Researcher: The target is a bacterial stress-response A/B barrel domain-containing protein.

Target sequence: MSHHLVQILLPLFDNQHEPLPGELHEQVKAKLTHEFGGVTAYVQAPAEGRWKDAGDETRDEMVMYEAVVDELDPAWWAQYRIVLMSHFQQKDIMVRALPILRL

Starting nanobody, numbered sequentially like the target: QVQLQESGGGLVQAGESLRLSCAASGGLSKFDAVGWFRQAPGKEREFVASIWKSGKAGYAMDFVKGRFTISRDNSKNTLYLQMNSLKPEDTAVYYCAAFNLGPGDTSPSDLVYWGQGTQVTVSS

Modeller: All structures and binding changes here are computer predictions, not laboratory measurements.

Researcher: Take Ser50→Gly/Tyr59→Asn in CDR2. Ser50 hydrogen-bonds to the target's Ser86, backbone included, while Tyr59 only grazes its Asn15 and Gln89.

Modeller: The variant is predicted to bind much more weakly. Gly50 holds no lasting contact, and Asn59 just brushes the target's Gln89. Losing the serine hydroxyl plausibly matters, though either mutation could be responsible.

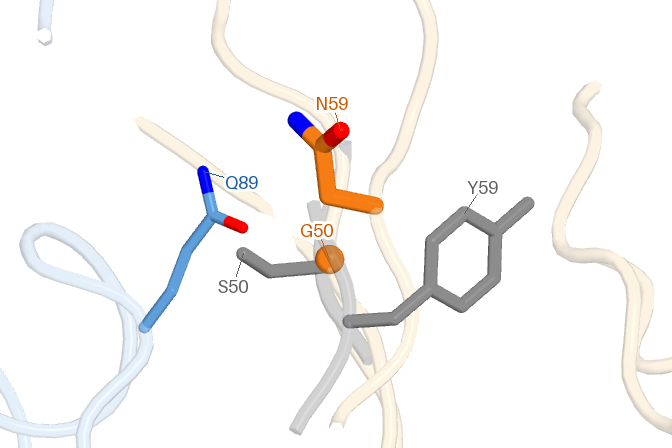
Ser50→Gly/Tyr59→Asn near target Gln89, with the old binder laid onto the new pose; old side chains are gray, new ones orange and target residues blue. Here and below, any dashes link polar atoms that lie close in one sampled model; some don't hold up in repeat predictions, and the text doesn't count them.

Researcher: What about Gly102→Arg/Val112→Trp in CDR3? Gly102's backbone bonds to the target's Lys31, and Val112 rests against its Gln79 and Ile82.

Modeller: By the model, this is far less likely to bind. No reliable pose emerges, so I can only suggest crowding, or repulsion between the arginine and the target's Lys31.

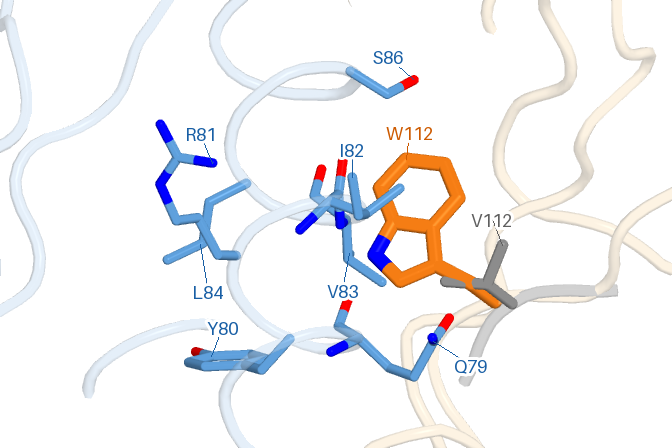
Val112→Trp overlaid on the earlier pose, near target Gln79, Ile82 and Val83.

Researcher: And Thr106→Phe/Val112→Tyr, also in CDR3? Thr106 hydrogen-bonds to the target's Lys31 and, through its backbone, Trp76.

Modeller: That is computed to be strongly unfavorable, again without a trustworthy placement. Aromatic rings may be too large for one or both sites.

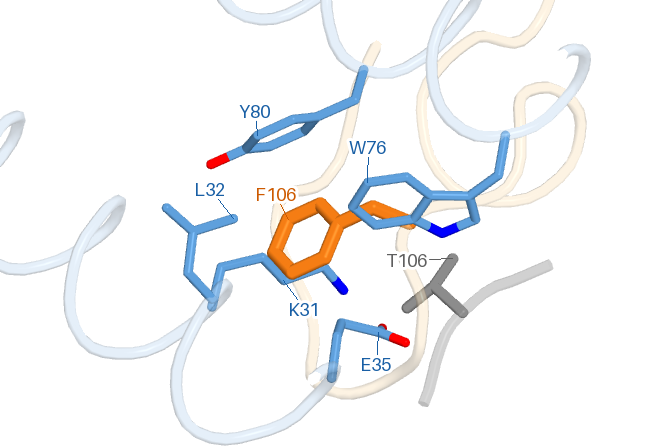
Thr106→Phe overlaid on the earlier pose, near target Lys31, Glu35 and Trp76.

Researcher: In CDR1, Ala33 makes only glancing contact with the target's Ser86 and His87. What does Ala33→Gln do?

Modeller: It is predicted to bind more tightly and becomes the reference. Gln33 hydrogen-bonds to both residues and packs against Ser86. Its longer, polar side chain seems to reach partners that a methyl cannot, outweighing some contacts lost by the binder's Trp52.

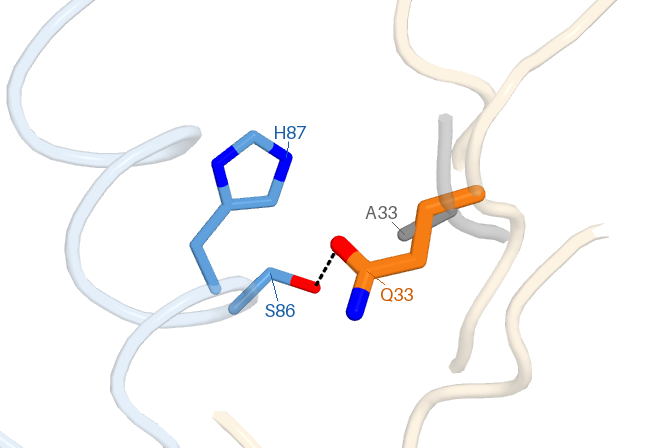
Ala33→Gln beside target Ser86 and His87.

Researcher: On that reference, consider Tyr59→Phe/Phe99→Trp. Tyr59's backbone now bonds to the target's Asn15, and Phe99 in CDR3 lies against its Ile82, Val83 and Ser86.

Modeller: This is expected to be a weaker binder. Trp99 trades the target's Ile82 for a hydrogen bond to His87. Phe59 meets the target's Ser86 and its Gln89–Lys91 loop, while framework Phe47 loses contacts there. The rings may displace existing packing, but their effects can't be separated.

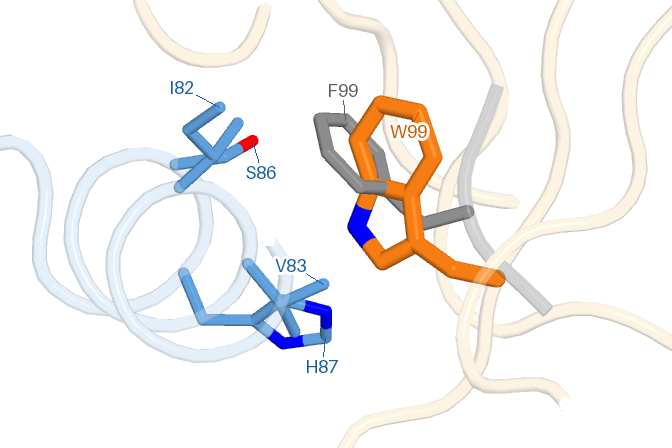
Phe99→Trp with target Ile82, Val83, Ser86 and His87.

Researcher: And Tyr59→Leu alone, at the position bonded to the target's Asn15?

Modeller: Predicted binding is much weaker. Leu59 touches the target's Gln16 and bonds through its backbone to Gln89 instead, and the binder's Ser50 loses its bond to the backbone of target Ser86. Tyrosine may help seat this part of CDR2.

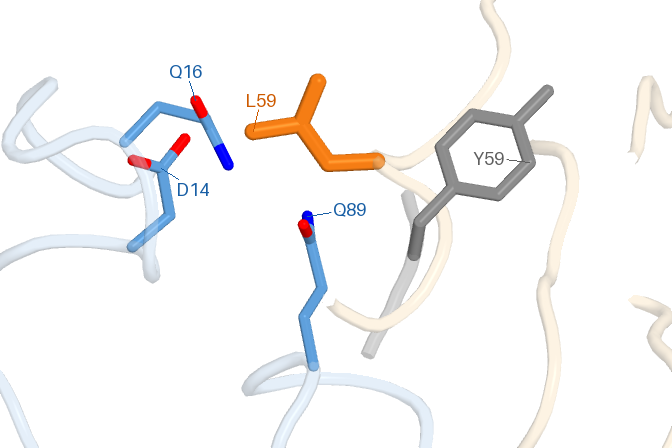
Tyr59→Leu near target Asp14, Gln16 and Gln89.

Researcher: How about Tyr59→Asn/Asp105→Trp? Both original residues use backbone hydrogen bonds, Tyr59 to the target's Asn15 and Asp105 in CDR3 to its Lys31.

Modeller: The model finds this far less likely to bind and settles on no convincing complex. Losing the tyrosine could be enough, though a bulky tryptophan might also disturb CDR3.

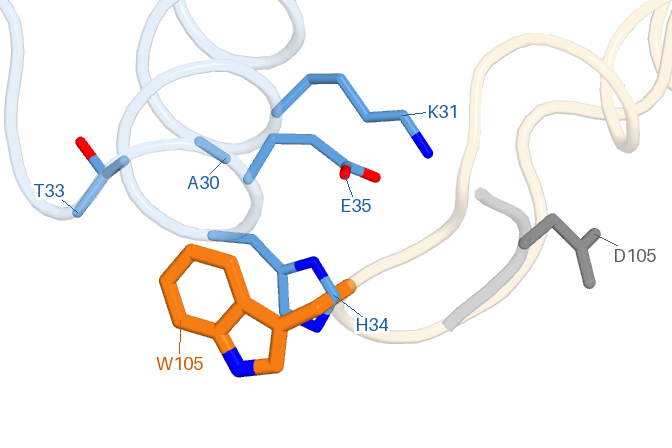
Asp105→Trp overlaid on the earlier pose, near target Lys31, His34 and Glu35.

Researcher: Gly58 in CDR2 hardly reaches the target's Gln89. What happens with Gly58→Glu?

Modeller: It is computed to be highly unfavorable. Glu58 packs against Gln89 and hydrogen-bonds to it, but the binder's Ser50 loses its bond to the target's Ser86 backbone, and Ala60 leaves the target's Lys91. The added side chain may push its neighbors out of position.

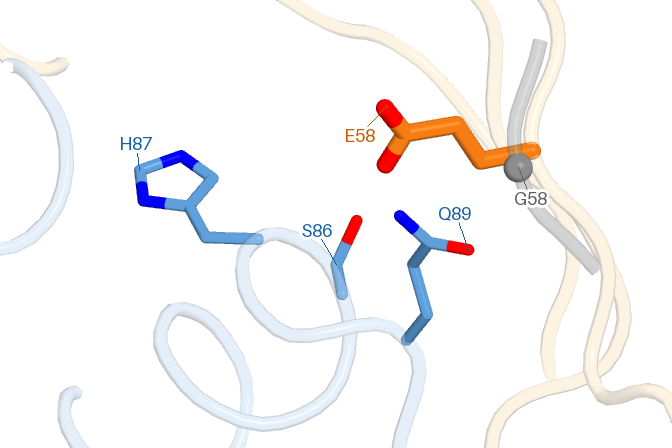
Gly58→Glu near target Ser86, His87 and Gln89.

Researcher: Now Trp52→Ser/Phe99→Met. Trp52 in CDR2 covers the target's Leu24 and His87, and Phe99 its Ile82, Val83 and Ser86.

Modeller: This is expected to be a stronger binder, and both mutations carry forward. Ser52 has no persistent contact, while Met99 retains the target's Val83 and Ser86. Framework Glu44 gains a salt bridge to the target's Arg81, and Phe47 a backbone bond to its Lys91. Flexible methionine may let the framework settle differently, but neither mutation is isolated.

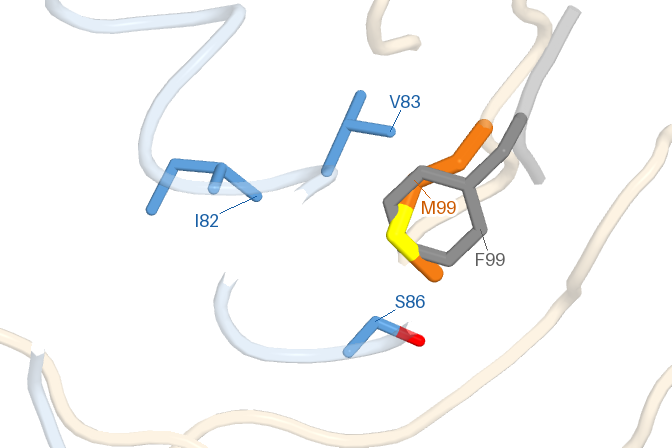
Phe99→Met with target Ile82, Val83 and Ser86.

Researcher: From there, what of Thr106→His/Val112→Trp? Thr106 touches the target's Glu35 and bonds through its backbone to Trp76; Val112 still meets its Gln79 and Ile82.

Modeller: Binding is predicted to weaken greatly. His106 finds no stable partner, and Trp112 spreads across the target's Trp76, Gln79, Tyr80 and Val83, leaving Ile82. The binder's Ser50 and Phe47 lose hydrogen bonds, suggesting that the extra bulk unseats the wider interface.

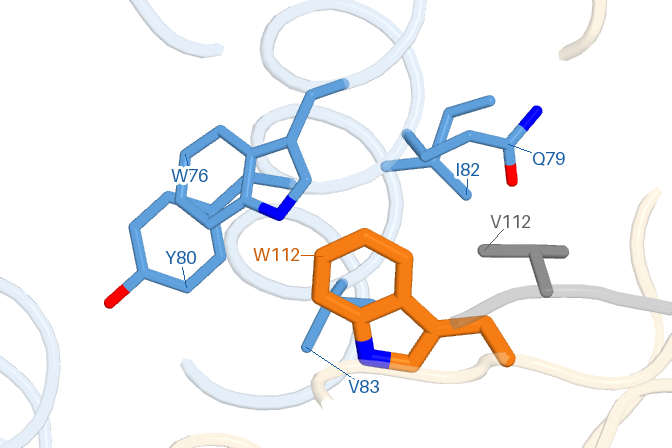
Val112→Trp among target Trp76, Gln79, Tyr80, Ile82 and Val83.

Researcher: Consider Asp32→Gly/Leu101→Val. Asp32 in CDR1 skims the target's His87, and Leu101 in CDR3 contacts its Lys31, Tyr80, Val83 and His87.

Modeller: The pair is less likely to bind, by the model. Gly32 makes no regular contact, and Val101 keeps only the target's Val83. Valine is probably too short to bridge the helices as leucine does, although the glycine may contribute.

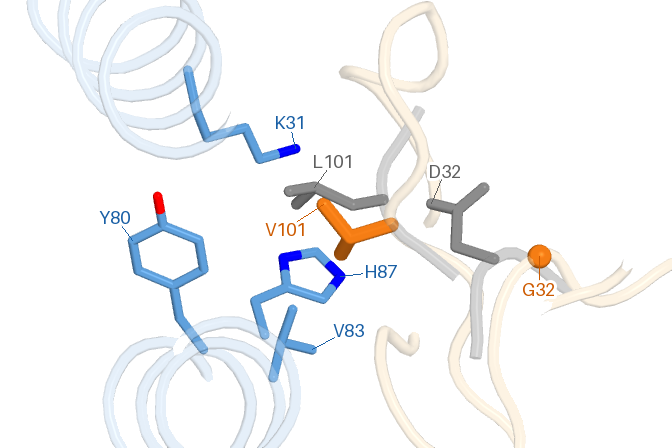
Asp32→Gly/Leu101→Val near target Lys31, Tyr80, Val83 and His87.

Researcher: And Thr106→Ala/Leu111→Phe in CDR3? Thr106 meets the target's Glu35 and Trp76, and Leu111 sits against its Trp76, Gln79 and Tyr80.

Modeller: Predicted binding is about the same, so the reference stands. Phe111 keeps leucine's partners, and Ala106's backbone bonds to the target's His34. Both sites seem to tolerate these nonpolar replacements, unless their effects cancel.

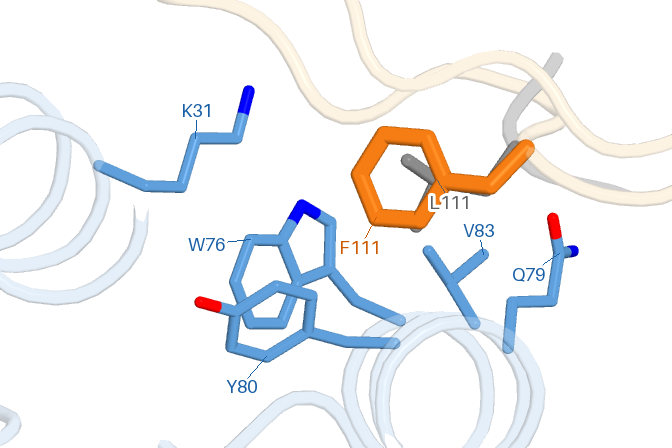
Leu111→Phe near target Trp76, Gln79 and Tyr80.

Researcher: What about Asp32→Ser/Ser52→Trp? Asp32 scarcely meets the target's His87, and Ser52 has no consistent partner.

Modeller: The change is computed to be favorable and gives the new reference. Trp52 again covers the target's Leu24 and His87, while Ser32 only grazes His87. The binder's Ser50 regains its bond to the target's Ser86 backbone, though Glu44 loses its salt bridge. Restored aromatic packing is a plausible cause, but removing the charge could also help.

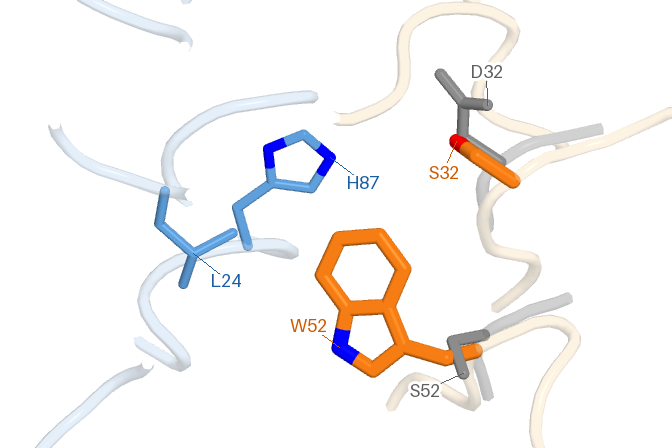
Asp32→Ser/Ser52→Trp beside target Leu24 and His87.

Researcher: Gln33 now packs against the target's Ser86 and hydrogen-bonds to it. How does Gln33→Ile fare?

Modeller: It is predicted to bind more weakly. Ile33 touches the target's Ser86 and His87, but its side chain cannot hydrogen-bond, and the binder's Ser50 also loses a bond to Ser86. Together with the alanine comparison, this suggests the site wants polarity as well as reach.

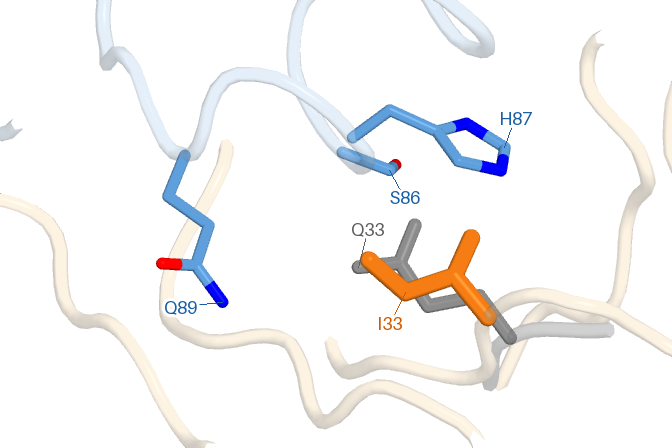
Gln33→Ile near target Ser86, His87 and Gln89.

Researcher: Take Gly104→Ser/Val112→Ser. Gly104 in CDR3 brushes the target's Gln27; Val112 packs against its Gln79 and Ile82, with a backbone bond to Gln79.

Modeller: The variant is about as likely to bind, by the model, and isn't kept. The pose shifts, and Ser104 has no enduring contact. Ser112 keeps the backbone bond and adds a side-chain bond to the target's Gln79, perhaps offsetting the lost packing.

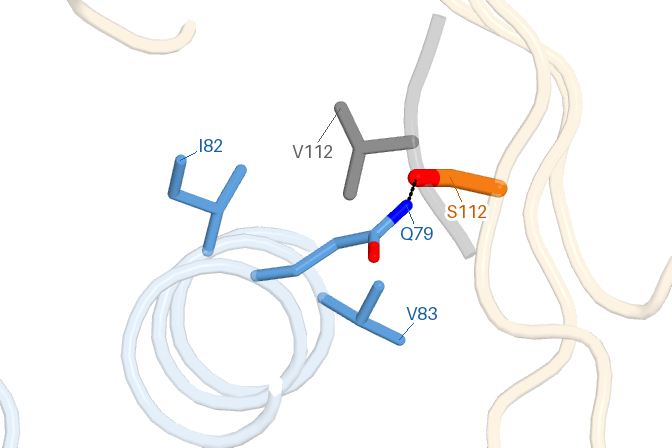
Val112→Ser near target Gln79, Ile82 and Val83.

Researcher: And Trp52→Gln alone, where the ring lies on the target's Leu24 and His87?

Modeller: A weaker binder is expected. Gln52 holds neither residue, and the binder's Ser50 loses its bond to the target's Ser86 backbone. The broad ring appears useful, hinting that the earlier Trp52→Ser/Phe99→Met variant gained despite losing it.

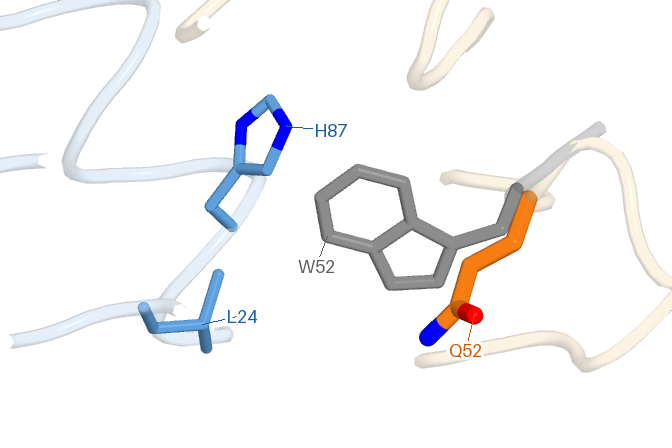
Trp52→Gln beside target Leu24 and His87.

Researcher: What does Leu111→Ile/Val112→Asp do? Leu111 packs against the target's Trp76, Gln79 and Tyr80, and Val112 against its Gln79 and Ile82. Both backbones bond to Gln79.

Modeller: That is computed to be very unfavorable, with no dependable binding arrangement. A charge beside the target's hydrophobic Ile82 may be costly where neutral serine was tolerated, or isoleucine's branching may fit poorly.

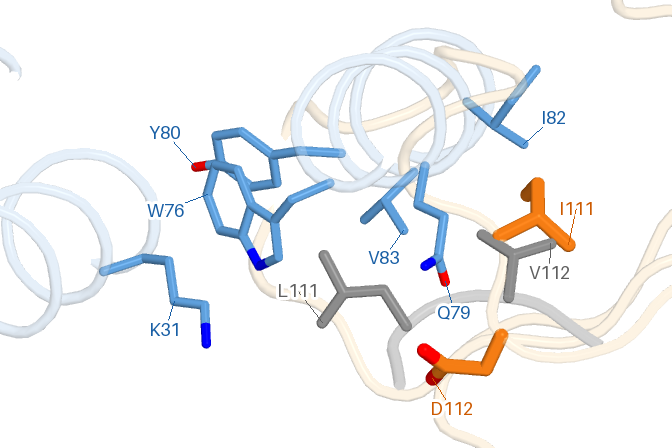
Leu111→Ile/Val112→Asp overlaid on the earlier pose, near target Trp76, Gln79, Tyr80 and Ile82.

Researcher: Asp105's backbone now bonds to the target's Gln27. What about Asp105→Ala?

Modeller: The prediction is for weaker binding. Ala105's backbone bonds to the target's Lys31 instead, and the binder's Leu101 loses that lysine. Aspartate may help shape the loop, but the contacts don't clearly explain the result.

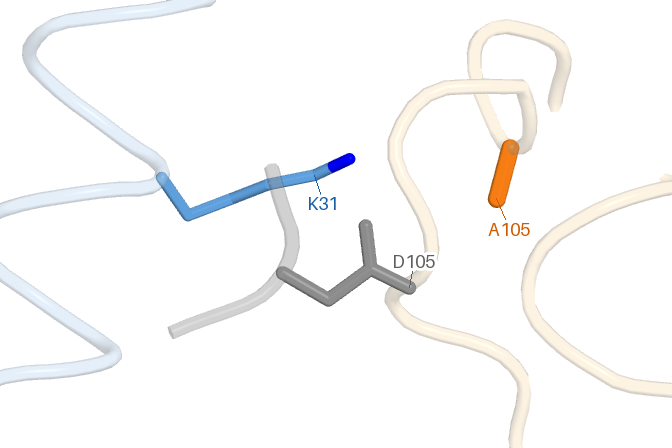
Asp105→Ala near target Lys31, with the old binder laid onto the new pose.

Researcher: Which design is best overall?

Modeller: The one carrying Asp32→Ser/Ala33→Gln/Phe99→Met, with Trp52 restored. It has a confidently modelled interface and is predicted to bind much more tightly than the starting nanobody.

Its sequence is: QVQLQESGGGLVQAGESLRLSCAASGGLSKFSQVGWFRQAPGKEREFVASIWKSGKAGYAMDFVKGRFTISRDNSKNTLYLQMNSLKPEDTAVYYCAAMNLGPGDTSPSDLVYWGQGTQVTVSS

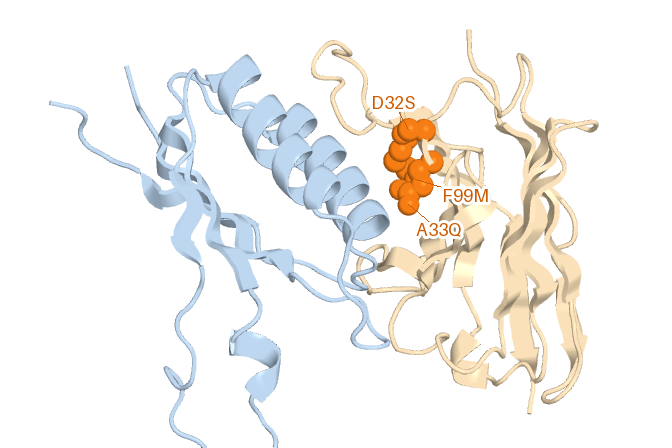
The final complex, with the target pale blue, the binder pale orange and side chains that differ from the start as orange spheres.

Researcher: What does this target want from a binder?

Modeller: The predictions favor polar partners for the target's Ser86, supplied by Gln33 and Ser50, with hydrophobic packing around them. Trp52 covers the target's Leu24 and His87, Met99 meets its Val83, and Leu101 spans its Gln27, Lys31, Tyr80 and Val83. Leu111 rests on the target's Trp76 and Tyr80, where phenylalanine also seems acceptable, and position 112 suits a small, uncharged residue.

The framework contributes too: Phe37, Phe47 and Trp114 pack along the target's Ile82–Gln90 stretch, while Glu46 and Asp62 form salt bridges with its Lys91.

The predictions also favor keeping the binder's Gly58, Tyr59 and Asp105. They argue against a nonpolar residue at 33 and, from paired mutations only, against aromatic bulk at 106 or 112, a charge at 112, or shortening Leu101. A new contact seems to be worth little if it unseats those around it.